Reshaping a minibinder against a bacterial deaminase

The starting design was a 92-residue minibinder that laid its beta sheet across a mostly helical face of the 2-iminobutanoate/2-iminopropanoate deaminase from Alphaproteobacteria. Every structure and binding effect described here was computed, and none was measured.

Target: MVKLHTPNSIAAPASRYSHGAEAGPNARWLHISGQVGTNPDGSIADGIEAQIHRVWQNTLAVLEEAGMGVTDIVKVNTLLMDRAHLAMMREIRDSYLGDHPAASTLFVVAGLAHPDWLIEMETIAATEA

Starting binder: DRVLAMLIRLIERARRTGRSARSEVRASEDEIAAAFRRLADRLRSEGFEAELAILRAGRVIVGEISLPRRGSHIYLIASRKPDGSYIVFVFV

Predicted starting complex, target first:
């Protein structure tokens, strides 16, 4: 079980995430390649809302194949093309993560590998062996 | 069907506000999945071309209803809470 840490001696997180997420000893690790808003047929989902949902659905599918779930997520790194999309990204993220505020880093980036990608998200997970 | 009735109310609220809508419900995962299917069936009976995909991943069950002729989606995210109930989010 991933252990979450939020010391009271530093500023509270600005949104629903933890300052630290700790895997147990002998953890079985899963590194999930950055997911983008690409549908199963290879097309790019139209617009930021659809792309964020697709990123999460893709991430959930990889977790499930590895025999893991959202409570096994240690860290999420999110790359957004536009700061204006931050509030929507947080709202959708929180719906998928529920009461598991994993560690989180967010970047507003100058570009992603494809001009129509509005978001890319990398996830690291771990479960007990 | 109380889960379906809740989903319909959440869709109406999300459309009215332009934001996600959420509610809690005590139901099993299978009851949630069945409600997602019945929602898609109801949309089809109302004349929408609706396609449902369900993803089950641990404590999360996701329904994506695609409306291809409208170019839109309804997203249904249900997360199991520690007390065994679900919090359900609807995005339209």
């Amino acid at each position: 079980m991933v252990k979450l840490h939020t010391p009271n001696s530093i500023a509270a997180p600005a949104s629903r995430y933890s300052h630290g997420a700790e895997a147990g000893p002998n953890a079985r690790w899963l590194h999930i390649s950055g997911q983008v808003g690409t549908n199963p047929d290879g097309s790019i989902a139209d617009g930021i809302e659809a792309q964020i949902h697709r990123v999460w659905q893709n991430t959930l599918a990889v977790l499930e194949e590895a025999g893991m779930g959202v409570t096994d997520i240690v860290k999420v790194n999110t790359l957004l093309m536009d700061r204006a999309h931050l509030a929507m990204m947080r709202e959708i993220r929180d719906s998928y993560l529920g009461d598991h505020p994993a560690a989180s880093t967010l970047f507003v980036v100058a570009g992603l590998a494809h001009p129509d990608w509005l978001i890319e998200m990398e996830t690291i997970a771990a479960t007990e062996a | 069907d109380r889960v379906l009735a809740m989903l319909i109310r959440l869709i109406e609220r999300a459309r009215r506000t332009g934001r996600s809508a959420r509610s809690e419900v005590r139901a099993s995962e299978d009851e949630i999945a069945a409600a997602f299917r019945r929602l898609a069936d109801r949309l089809r009976s109302e004349g929408f071309e609706a396609e449902l995909a369900i993803l089950r991943a641990g404590r999360v069950i996701v329904g994506e209803i695609s409306l291809p002729r409208r170019g839109s989606h309804i997203y249904l995210i249900a997360s199991r809470k520690p007390d065994g109930s679900y919090i359900v989010f609807v995005f339209v």

The binder's L55, A57, V60 and V62 covered the target's Q57, L60, V70 and Y96. Further across the sheet, Y75 rested on target H53, while I77, F89 and F91 gathered around target S95. Polar links ran from binder S20 to target E91, from binder E64 to target R54, and from binder S79 to the target's backbone at S95.

The first mutant, R59N/E64D/S79K/F91L, ranked far worse than the start. The smaller leucine at binder position 91 kept target H53 and I92 but let go of E91 and S95. Binder D64 traded the salt bridge with target R54 for a hydrogen bond to Q57, N59 lost target T71, and K79 bonded to the target backbone at L97 instead of S95. No single change could be blamed.

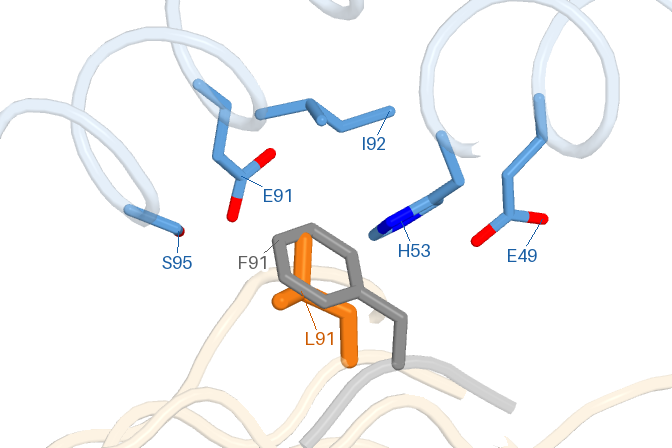
F91L near target H53, E91, I92 and S95, with the old side chain gray, the new one orange and target residues blue. Each close-up shows one of several predicted models, with close polar atoms joined by dashes; the text follows the consensus of the predictions, so the two can differ.

With R56P/F89M, the modelled interaction got weaker. Binder M89 still lay against target S95, but P56 gave up a faint touch on target E64, and the backbone hydrogen bond from binder S79 disappeared. Proline fits poorly in most strands and methionine lacks a flat ring, so either could have contributed.

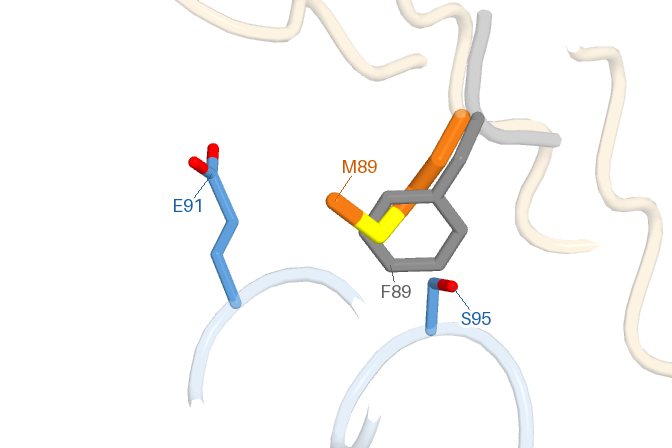
F89M beside target E91 and S95.

F91N left the ranking about where it was. The binder's asparagine gave up packing on target E91, I92 and S95, but stayed against H53 and hydrogen-bonded to it. That bond may have helped offset the lost surface.

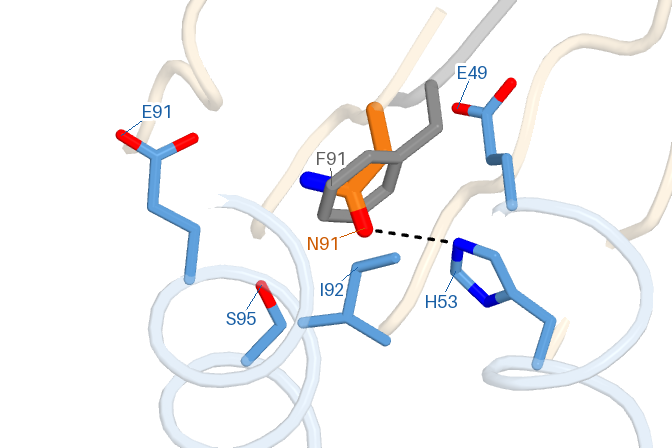
F91N among target E49, H53, E91, I92 and S95.

V60A/F89Y also made little predicted difference. The binder's shortened A60 lost target V70 and only grazed L60, while Y89 kept an aromatic ring against target S95.

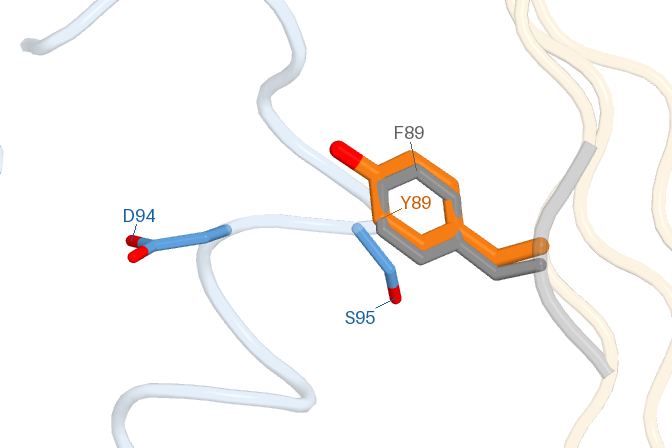
F89Y next to target D94 and S95.

The calculation was indifferent to P82V. Proline and valine alike only brushed target D99 from a binder loop at the edge of the site.

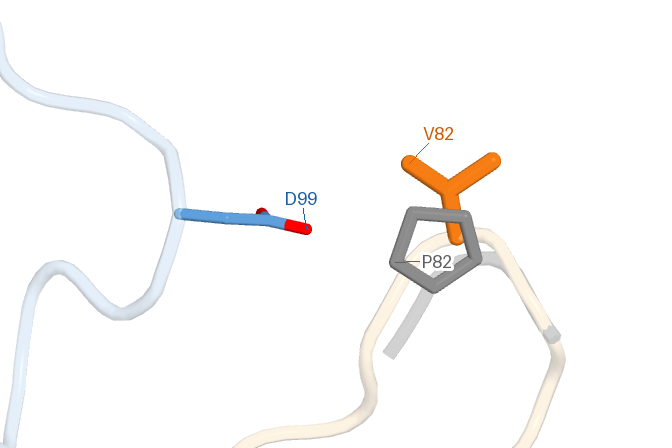
P82V near target D99.

L55V/R59Y/V62N/Y75M brought a large predicted loss, and the binder could no longer be placed with confidence. All the replaced residues had touched the target: L55 at Q57 and L60, R59 at T71, V62 at Q57 and Y96, and Y75 at H53. Disturbing so much of the contact face at once was probably too much.

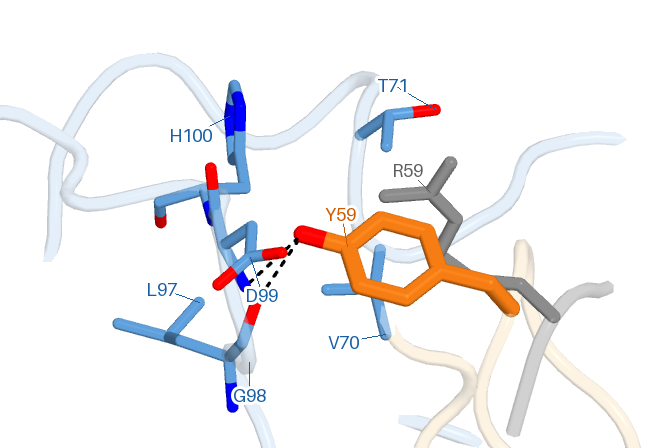
R59Y with target V70, T71 and L97 through H100.

A57V/V62I/Y75N/P82R was strongly disfavored, again without a reliable pose. It enlarged the binder side chains facing target L60 and Y96 and removed the ring that had covered H53. Crowding and lost packing were both plausible causes.

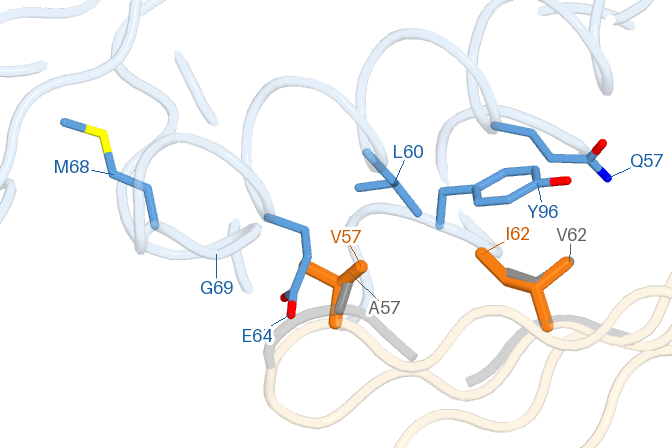
V62I and A57V facing target Q57, L60, E64 and Y96.

S20Y/V60K ranked far worse. Binder Y20 packed on target E91 in place of the serine's hydrogen bond, and K60 stretched across target L60, V70 and Y96 to bond with the Y96 backbone. The binder shifted, losing contacts at target T71 and S95. A charged lysine may have been a poor match for that largely nonpolar patch.

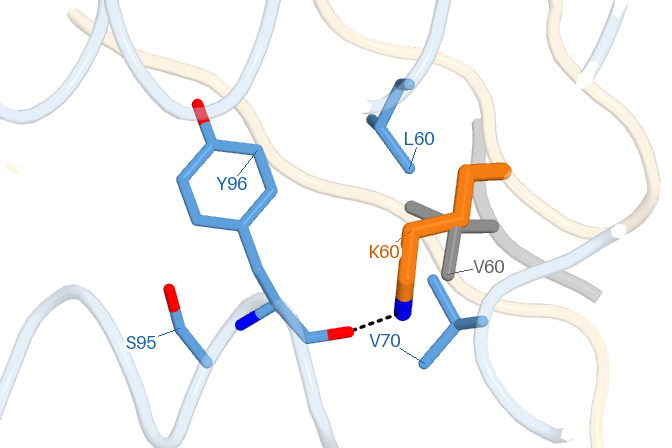
V60K among target L60, V70, S95 and Y96.

F89L produced a predicted loss. The binder's leucine still packed on target S95, so the contacts alone did not explain it. Together with the methionine and tyrosine mutants, it suggested that a flat ring suited this position better than an aliphatic chain.

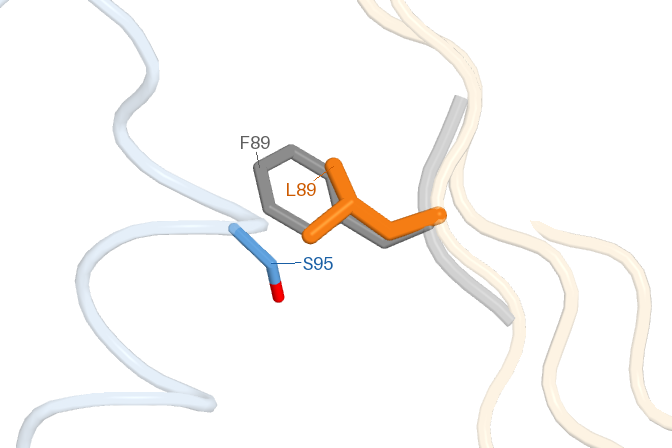
F89L against target S95.

For L55D/A57V/E64I/Y75D, the modelled interaction got much weaker and no dependable pose emerged. Aspartates replaced binder residues that had packed on target Q57, L60 and H53, and isoleucine removed the charge that had paired with target R54. Burying carboxylates is costly, which may have been part of the problem.

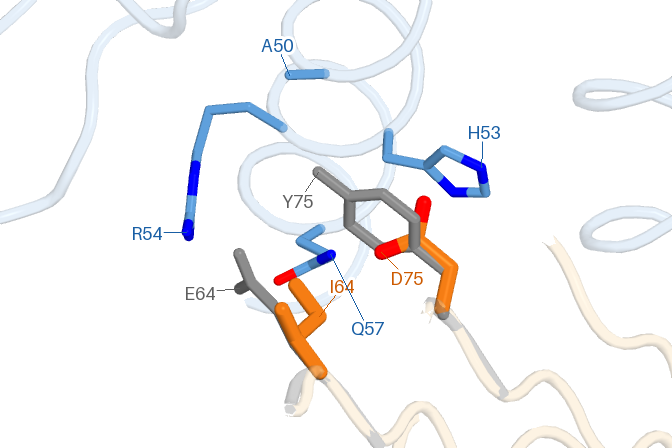
Y75D and E64I, laid onto the earlier pose, near target A50, H53, R54 and Q57.

S20K/Y75F ranked worse. Locally it looked promising: binder K20 formed a salt bridge with target E91 and a hydrogen bond to S95, and F75 packed on target E49, A50 and H53. Elsewhere, however, binder R59 lost target T71, and both I77 and S79 lost their hold on target S95. The new contacts apparently did not cover those costs.

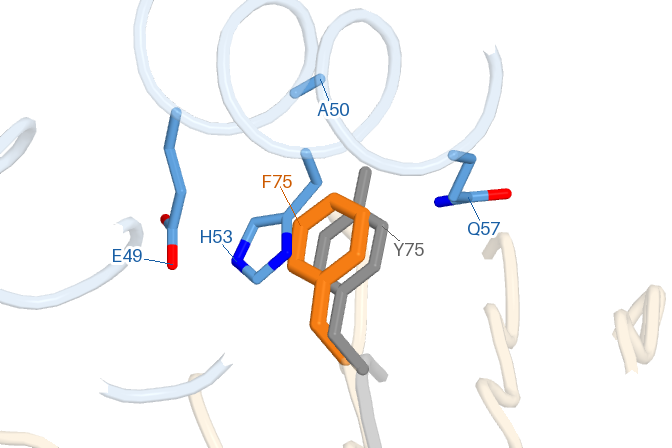
Y75F beside target E49, A50, H53 and Q57.

F89H was favored by the calculation and became the current lead. Binder H89 packed on target S95 as phenylalanine had. Binder Y75 also reached target E49, but it had done so in unimproved mutants too, leaving the gain without a clear explanation in the contacts. A smaller, more polar ring may simply have been a better neighbor for serine.

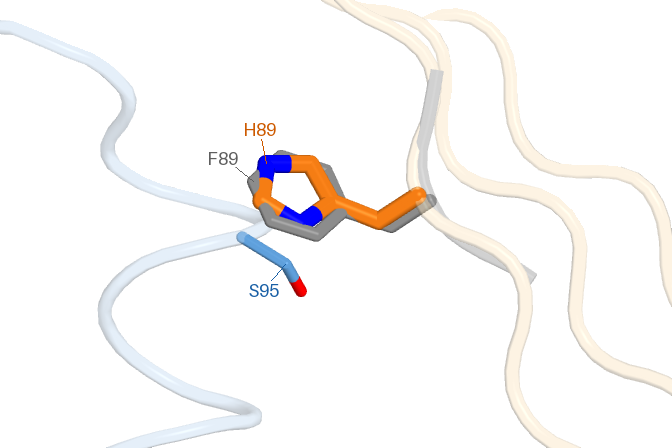
F89H against target S95.

Added to that design, E64D/I77V/K81R/P82R gave a predicted gain, and all four mutations were carried forward. Binder D64 exchanged the salt bridge with target R54 for packing and a hydrogen bond at Q57. V77 touched both target S95 and Y96, where the lead's isoleucine had touched only Y96. The arginines barely reached target D99, though their charge complemented it. Some packing on target Q57, L60 and V70 was lost, and the credit could not be divided among the mutations.

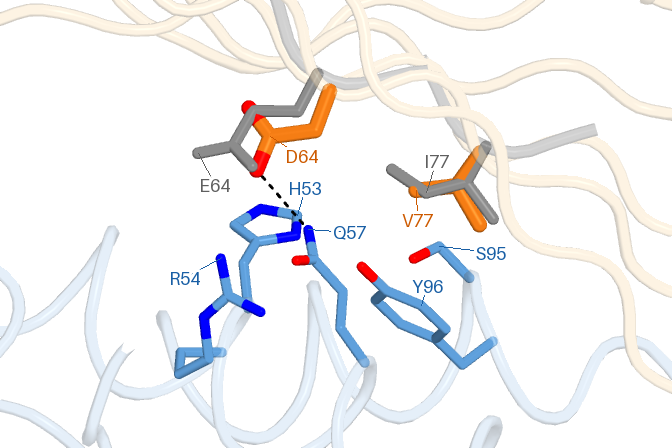
I77V and E64D with target H53, R54, Q57, S95 and Y96.

S20M/V92A ranked level with the current lead and was not kept. Binder M20 replaced a hydrogen bond to target E91 with packing on the same residue, and A92 dropped a marginal contact with target E49.

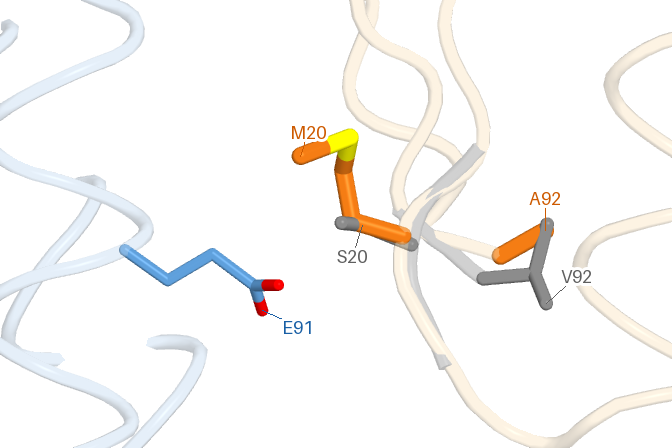
S20M and V92A, with target E91.

The calculation heavily disfavored S20N/Y75H/R82K/F91L. The binder slid into a different pose, with N20 bonding to target E49, H75 moving from target H53 to R54 and Q57, and L91 leaving target E91, I92 and S95 for E49 and A50. K82 made no steady contact. New backbone hydrogen bonds formed, but packing on target V70 was lost. Shrinking both neighboring aromatics may have loosened the sheet's seat on the helices.

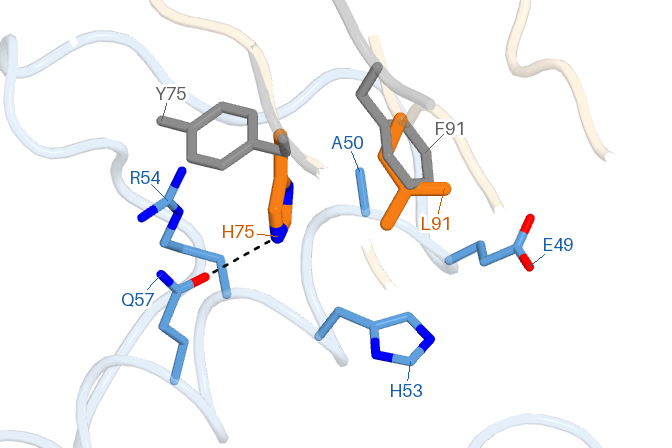
F91L and Y75H, with the old binder laid onto the new pose, near target E49, A50, H53, R54 and Q57.

S20M/F91W strengthened the modelled interaction and became the current lead. Binder W91 spanned target E49, H53, I92 and S95 and hydrogen-bonded to target E91, something its indole NH can do and phenylalanine cannot. Binder M20 packed on that same glutamate, and Y75 gained target A50. Since S20M had brought no gain alongside V92A, tryptophan was the likelier source, although it was never tested alone.

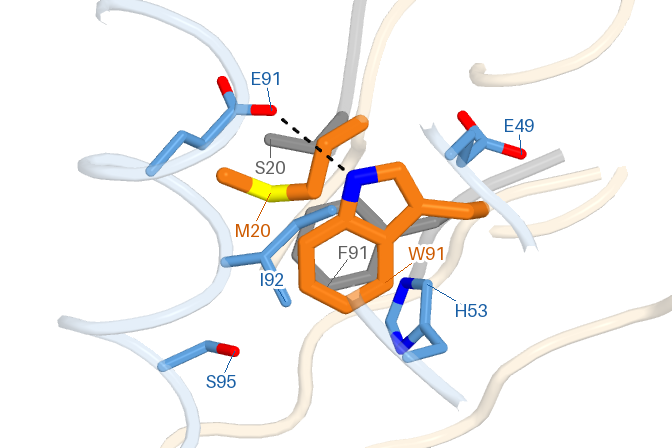
F91W and S20M around target E49, H53, E91, I92 and S95.

R13E caused no appreciable change in ranking. This position in the binder's first helix had no steady contact with the target, whichever charge it carried.

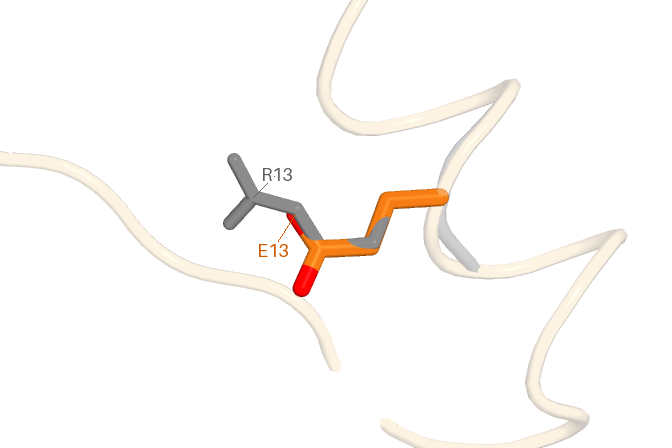
R13E, with no target residue close enough to draw.

Y75M/V77F led to a large predicted loss, with no trustworthy pose. Methionine removed the binder ring that had covered target A50 and H53, while phenylalanine put a much bulkier group where valine had fitted against target S95 and Y96. Either could have unseated the sheet.

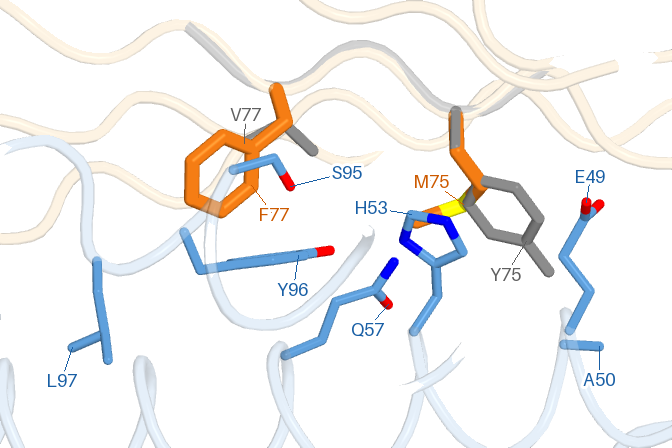
V77F and Y75M, laid onto the earlier pose, near target A50, H53, S95 and Y96.

The best design overall was therefore the lead that emerged from S20M/F91W. It carried S20M/E64D/I77V/K81R/P82R/F89H/F91W, ranked far better than the start, and had a confidently predicted interface.

Final binder: DRVLAMLIRLIERARRTGRMARSEVRASEDEIAAAFRRLADRLRSEGFEAELAILRAGRVIVGDISLPRRGSHIYLVASRRRDGSYIVHVWV

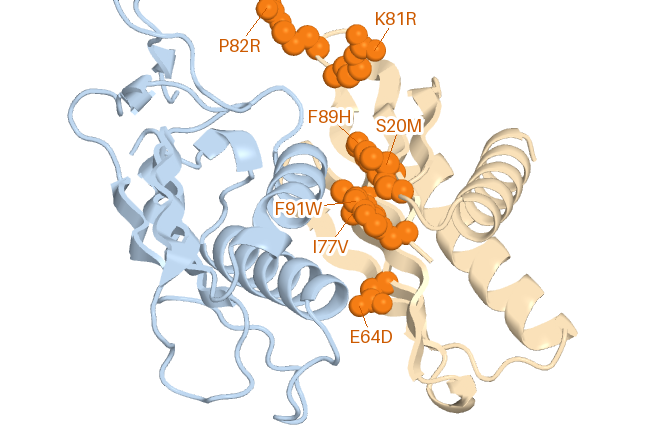
The final complex, with the target pale blue, the binder pale orange and side chains that differ from the start as orange spheres.

For this target, the predictions favored rings over the helical surface around H53, I92 and S95. At binder position 91, the best design used tryptophan, which combined broad packing with a hydrogen bond to target E91. At binder position 89, histidine did best against target S95, and leucine or methionine accompanied losses. Binder Y75 looked worth preserving over target A50 and H53, since every mutant that replaced it ranked worse, though none changed it alone.

Around target Q57, L60, V70 and Y96, the predictions favored compact, nonpolar binder residues: L55, A57, V60, V62 and V77. Polar groups fitted at the margins, with binder D64 bonding to target Q57 and S79 to the target backbone at S95, while the salt bridge to target R54 proved dispensable. Binder positions 20 and 82 were more forgiving. The changes to avoid, judging mostly from combined mutations, were added bulk at binder positions 57 and 77, charges at 55, 60 and 75, and shrinking the aromatics at 75 and 91 together.